# A nanobody against tubulin-specific chaperone A

The target is tubulin-specific chaperone A from *Trichonephila clavata*, possibly a single domain of it.

Target sequence: MSKEILVVLNRKRGSVKTQLTRIKDFINNPDEKDKIKLELKMDTLKSLRIKLSDIRNEYYEVVTKESDLEPLELEILDLEDDCEDIQSSSMEKFAELSQLL

Starting nanobody, numbered sequentially along the chain: QVQLVESGGGSAQPGGSLRLSCAVSGSFDINRRMGWFRQAPGKQRELVARIFGEGDVTNYADSVKGRFTISRDNGWNTVYLQSNSLKPEDSAVYYCNVITRTSQRRRWGSYWGQGTQVTVSS

Predicted structure:
Amino acid sequence: MSKEILVVLNRKRGSVKTQLTRIKDFINNPDEKDKIKLELKMDTLKSLRIKLSDIRNEYYEVVTKESDLEPLELEILDLEDDCEDIQSSSMEKFAELSQLL
Amino acid sequence: QVQLVESGGGSAQPGGSLRLSCAVSGSFDINRRMGWFRQAPGKQRELVARIFGEGDVTNYADSVKGRFTISRDNGWNTVYLQSNSLKPEDSAVYYCNVITRTSQRRRWGSYWGQGTQVTVSS
Repeated sequence: MSKEILVVLNRKRGSVKTQLTRIKDFINNPDEKDKIKLELKMDTLKSLRIKLSDIRNEYYEVVTKESDLEPLELEILDLEDDCEDIQSSSMEKFAELSQLL
Repeated sequence: QVQLVESGGGSAQPGGSLRLSCAVSGSFDINRRMGWFRQAPGKQRELVARIFGEGDVTNYADSVKGRFTISRDNGWNTVYLQSNSLKPEDSAVYYCNVITRTSQRRRWGSYWGQGTQVTVSS
């Protein structure tokens, strides 16, 4: 039984979700104008996207029952959508901050 | 709103081949995962193969590795299963499944076809 691995994977997914929320809040804050901090958040986003892909692949390896796997797949896909939305917003904010110089 | 139609099932001799197709129609934005599952009488539905992601990552049950190949068309509207070196143990109803995002609500959902029978003579 891969129960311990599944607990670790679920915890990793939750950490990704929390970090994505923090990046989203940073981007949506109109008072936040530090371009270097934004670049660091964009680098973090790249790392989080890789982690999501790794978590999804590991779910496929440890979760054998399709009815248990499907909800986890849907949550990962929602988080991947969040990543794409945040990527688009971060690029828009980066362009805005670059033009203000 | 999403409909799946399987085709390509039928009878085969041991060692033969069948190509299954599943057409996806309806109001959807993008498919992120397509898969084939099967269910023999008295058994639970089991994974056969899935394909997902931009890199077309594939995942196969051990019982079909090297014999079956999952693929899709360029638009993610059709998923295929090329089933070679068929064995009597492969006899089952084959179902396609997609996880797709509907256009209207931007919500991920899982959708199943009604199945196509594959029978490999013993």

Every structure and binding outcome here comes from prediction, and nothing has been measured.

## CDR3 at the target's D81

The first step is R101→K, in the binder's CDR3, where the arginine forms a salt bridge with the target's D81. The mutant ranks about level with the starting design, which remains the reference, meaning the best design so far. Lysine keeps the bridge, so either positive side chain seems to serve. Elsewhere, the binder's W108 gains a hydrogen bond to the backbone of target L77, and its R106 loses a salt bridge to target D85.

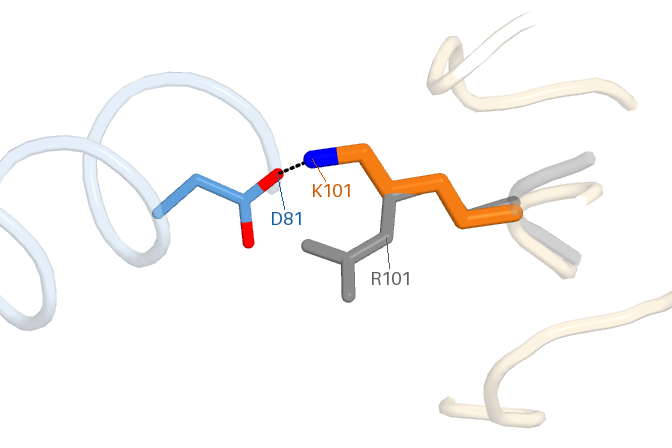
R101→K beside target D81, with the old side chain in gray, the new one in orange and target residues in blue. Dashes in these pictures mark polar contacts in a single prediction; the text goes by what most predictions agree on, which may be fewer bonds.

R101→Y puts an uncharged ring in place of the same arginine that pairs with target D81. This design ranks lower. The prediction cannot place the binder reliably, so there are no new contacts to read, but the lost charge is a likely cause.

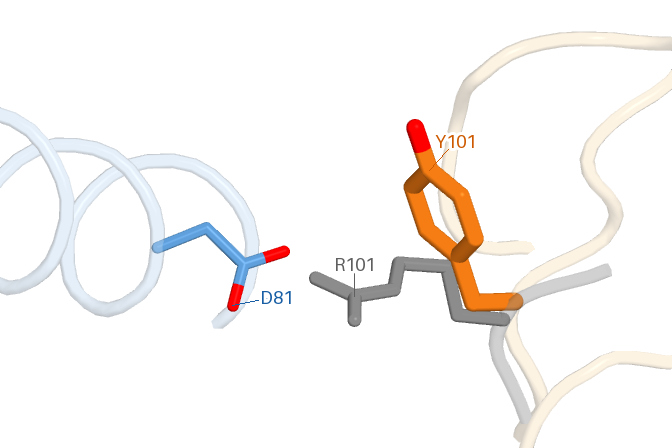
R101→Y, shown with target D81.

## CDR2 and CDR3 along the helical face

In the binder's CDR2, F52→M replaces a ring that lies against the target's R56 and Y60. The ranking hardly moves, and the reference stays. Methionine touches only Y60, and the binder's R50 loses its own contact with that tyrosine. A flexible hydrophobic chain appears to be an adequate substitute.

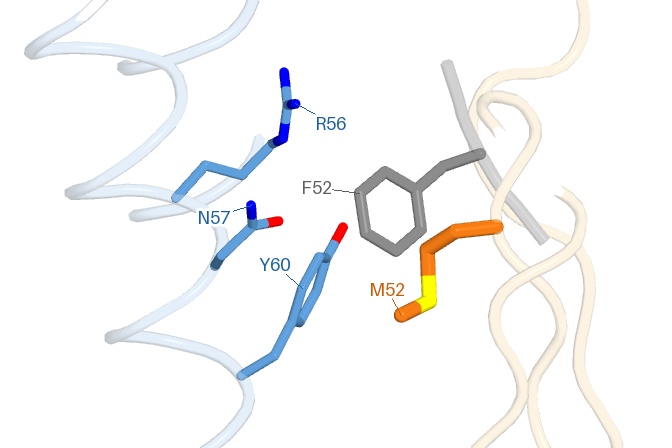
F52→M, with target R56, N57 and Y60.

S110→Y enlarges a CDR3 serine that rests against the target's E70 and hydrogen-bonds to it. Again the mutant ranks alongside the reference and is not kept. Tyrosine lies against target E70 and E73 and hydrogen-bonds to E66 and E73, while the binder's I99 picks up target L77. There is room for a ring here, but extra contacts do not automatically improve a design.

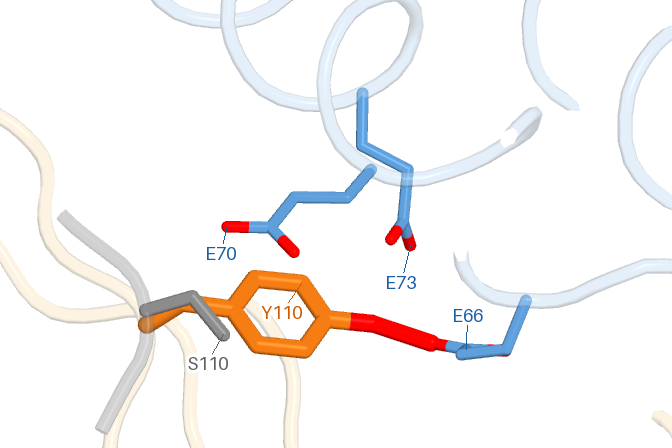
S110→Y among target E66, E70 and E73.

I99→G removes a CDR3 side chain that sits against the target's E73 and L74. The result ranks lower, with no dependable model of the complex. Glycine probably gives up useful hydrophobic contact, and it may also loosen the loop.

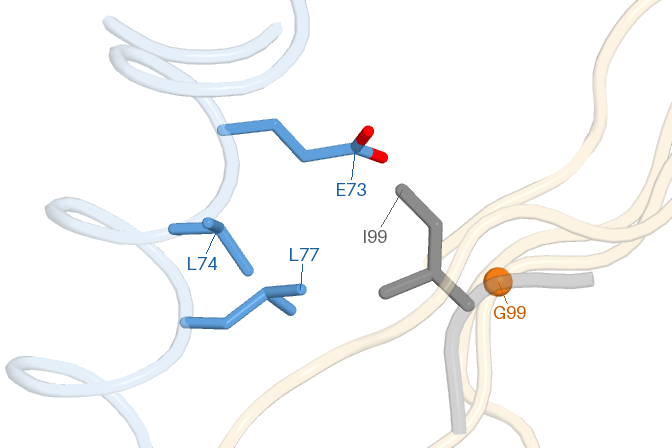
I99→G, with target E73, L74 and L77.

Further along CDR3, W108→I replaces a tryptophan that covers the target's L77, D78 and D81 and hydrogen-bonds to D81. The rank is essentially unchanged, so the reference stands. Isoleucine still touches L77 and D78 but cannot make the hydrogen bond. The binder's R32 trades its contact with target L77 for a salt bridge to D81, and its R50 gains one to target E73. These shifts may make up for the missing ring.

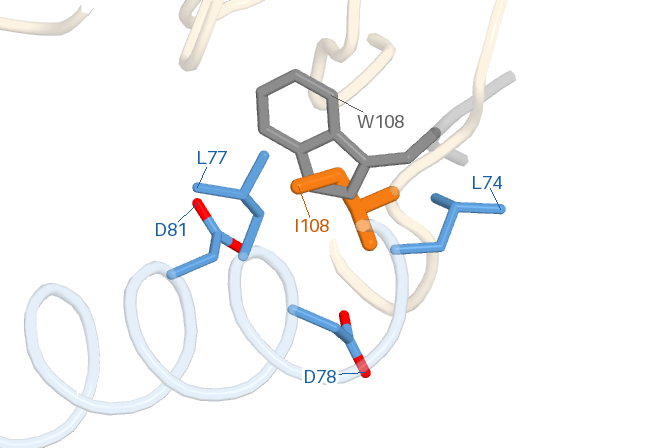
W108→I near target L74, L77, D78 and D81.

R50→Y changes a CDR2 arginine that leans on the target's Y60 and forms a salt bridge with its E66. The mutant ranks below the reference, and its binding position is uncertain. Tyrosine could in principle pack against another ring, but it has no charge to offer a glutamate, which may be the problem.

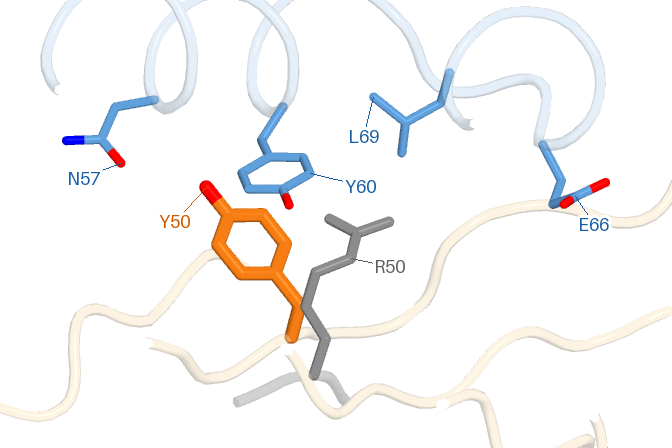
R50→Y, with target N57, Y60, E66 and L69.

Back in CDR3, R101→I sets a branched hydrophobic side chain where arginine pairs with target D81. It ranks lower and yields no trustworthy arrangement of the two proteins. Lysine is tolerated here while tyrosine and isoleucine are not, which points to positive charge as the requirement.

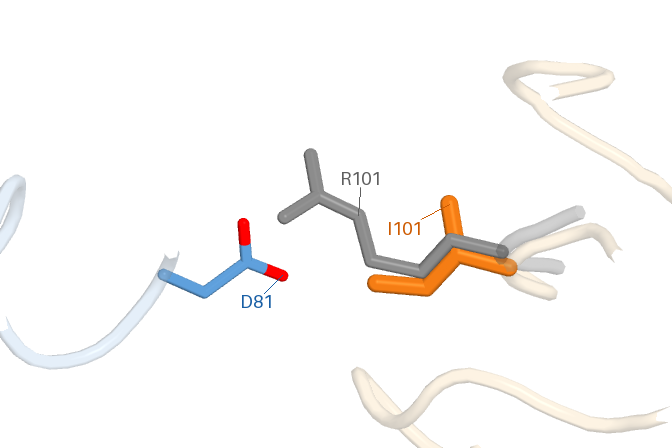
R101→I beside target D81.

## The C-terminal part of CDR3

W108→H gives the binder a smaller, more polar ring where tryptophan meets the target's L77, D78 and D81. This design ranks higher and becomes the reference. Histidine keeps the contact with L77 and hydrogen-bonds to both D78 and D81. The binder's R32 also gains a salt bridge to target D81, and its I99 reaches target L77.

Each of those side effects has already appeared in a step that left the rank unchanged. The likelier explanation is therefore histidine itself, which suits a leucine flanked by carboxylates because it can both pack and hydrogen-bond.

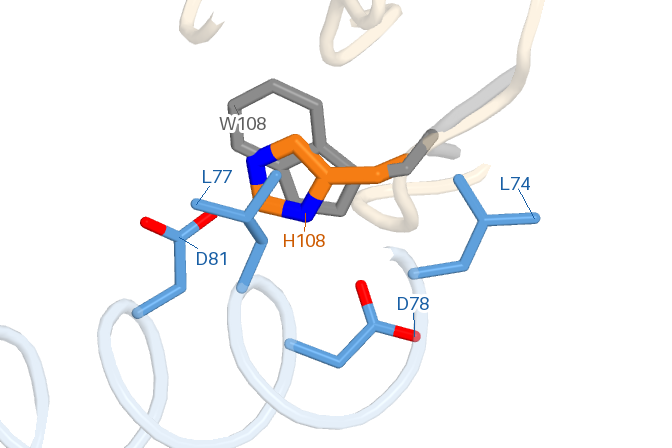
W108→H, with target L74, L77, D78 and D81.

Next door, R107→H alters a binder arginine that only grazes the target's D78. The design ranks lower than the new reference. Histidine makes no consistent contact with the target, and so small a change in contacts does not explain the drop. Weaker long-range attraction to this acidic surface is one possibility.

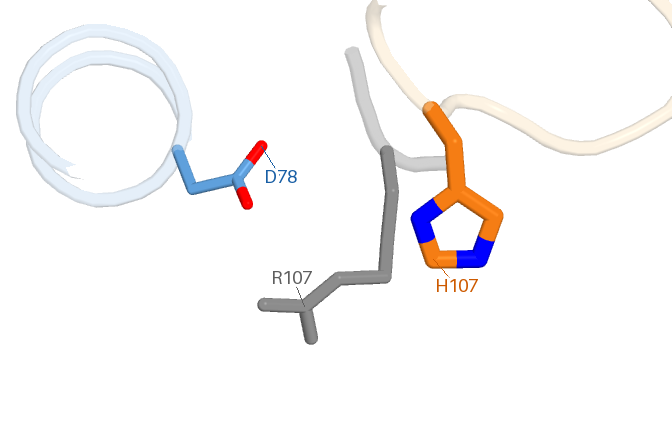
R107→H, shown with target D78.

S110→N returns to the binder serine that touches and hydrogen-bonds to target E70. A lower rank follows. Asparagine keeps the hydrogen bond but loses the close packing that both serine and tyrosine make with E70. Its shape may fit less well, though the contacts give only a weak clue.

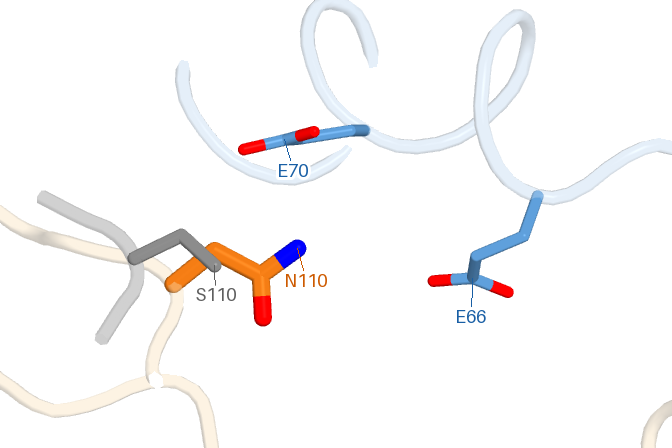
S110→N, with target E66 and E70.

## CDR1 and the loops around it

In the binder's CDR1, R33→N replaces an arginine that forms salt bridges with the target's E66 and E73. The mutant ranks higher, and it is carried forward with H108 as the reference. Asparagine hydrogen-bonds to E73 and touches target L77.

The framework also becomes more involved: binder F37 meets target L69, binder Q44 meets target K65, and the backbone of binder R45 hydrogen-bonds to that of target E66. The shorter side chain plausibly lets the nanobody settle closer, which could outweigh the lost salt bridges.

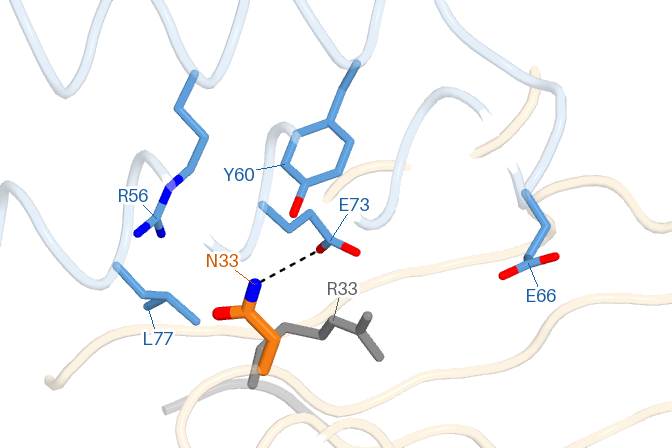
R33→N among target R56, Y60, E66, E73 and L77.

R106→L removes the CDR3 arginine's salt bridge to target D85. The design ranks much like the reference and is set aside. Leucine finds no lasting partner on the target, so the bridge appears dispensable. This agrees with R101→K, where it also disappears at no net cost.

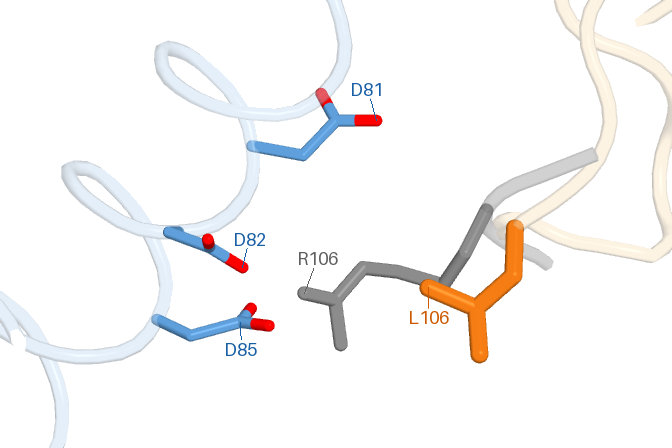
R106→L, with target D81, D82 and D85.

N33→D puts a negative charge on the CDR1 residue that hydrogen-bonds to the target's E73 and touches its L77. This one ranks lower. Aspartate keeps the L77 contact and forms a salt bridge with target R56, while the binder's R105 gains one with target D85. However, the new carboxylate lies close to that of E73, and repulsion probably cancels more than these gains provide.

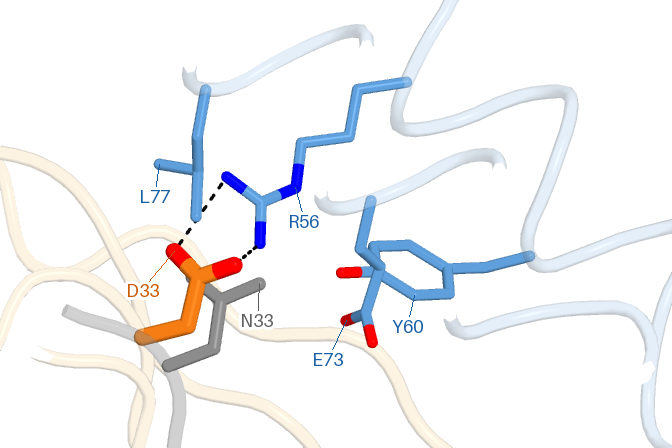
N33→D, with target R56, Y60, E73 and L77.

R50→N shortens the CDR2 arginine, which in the current reference lies against target Y60 and pairs with target E73. The design ranks far lower. Asparagine still touches Y60, but the salt bridge is gone. The binder's N33 gains packing with E73, while its R32 loses contact with target L77 and a salt bridge to target E80. Together with R50→Y, this suggests that position 50 needs a long, positive side chain.

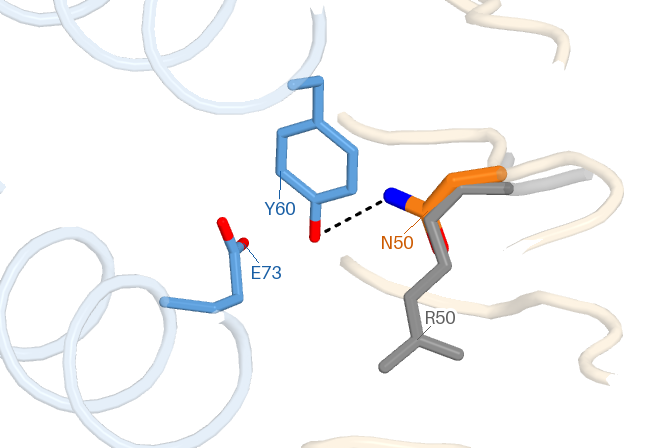
R50→N, shown with target Y60 and E73.

F52→W enlarges the CDR2 ring that rests on the target's R56 and Y60. It ranks higher and takes over as the reference. Tryptophan keeps both contacts and extends to target S53, and the binder's N59 gains a hydrogen bond to target N57. Methionine merely matches phenylalanine here, so the advantage probably comes from a broader ring covering more of the helix.

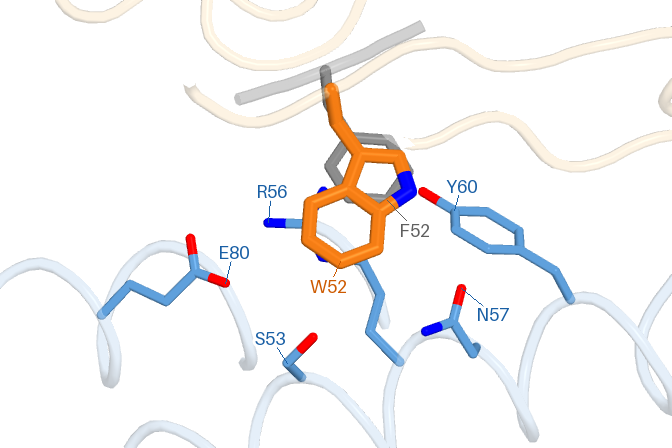
F52→W, with target S53, R56, N57, Y60 and E80.

## What the target wants

The best design overall carries R33→N/F52→W/W108→H. It ranks far higher than the starting nanobody, and its interface is predicted with confidence.

Final sequence: QVQLVESGGGSAQPGGSLRLSCAVSGSFDINRNMGWFRQAPGKQRELVARIWGEGDVTNYADSVKGRFTISRDNGWNTVYLQSNSLKPEDSAVYYCNVITRTSQRRRHGSYWGQGTQVTVSS

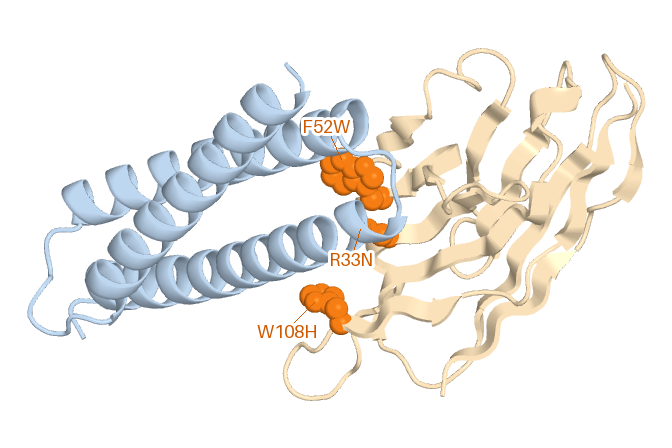
The final complex, with the target in pale blue, the binder in pale orange and the side chains that differ from the start as orange spheres.

The site is mostly helical and strongly acidic, and the predictions favor positive charge at particular places. Binder position 50 wants arginine, which lies against target Y60 and pairs with E73. Position 101 wants arginine or lysine facing target D81. Arginine also fares better than histidine at 107, for unclear reasons, whereas the charge at 106 is optional.

Among these charges, the predictions favor side chains that fit the target's exposed leucines and tyrosine. These are isoleucine at binder position 99 against target L74 and L77, tryptophan at 52 over target S53, R56 and Y60, and histidine at 108 between target L77, D78 and D81. Position 33 does best with a short, neutral, polar asparagine, which hydrogen-bonds to target R56 and E73 in the final model and may let the framework reach the target from K65 to L69. Serine or tyrosine serves at 110.

The changes to avoid, on these predictions, are removing the charge at binder positions 50 or 101, stripping the side chain from 99, placing asparagine at 110, and putting an acid at 33 beside the target's E73.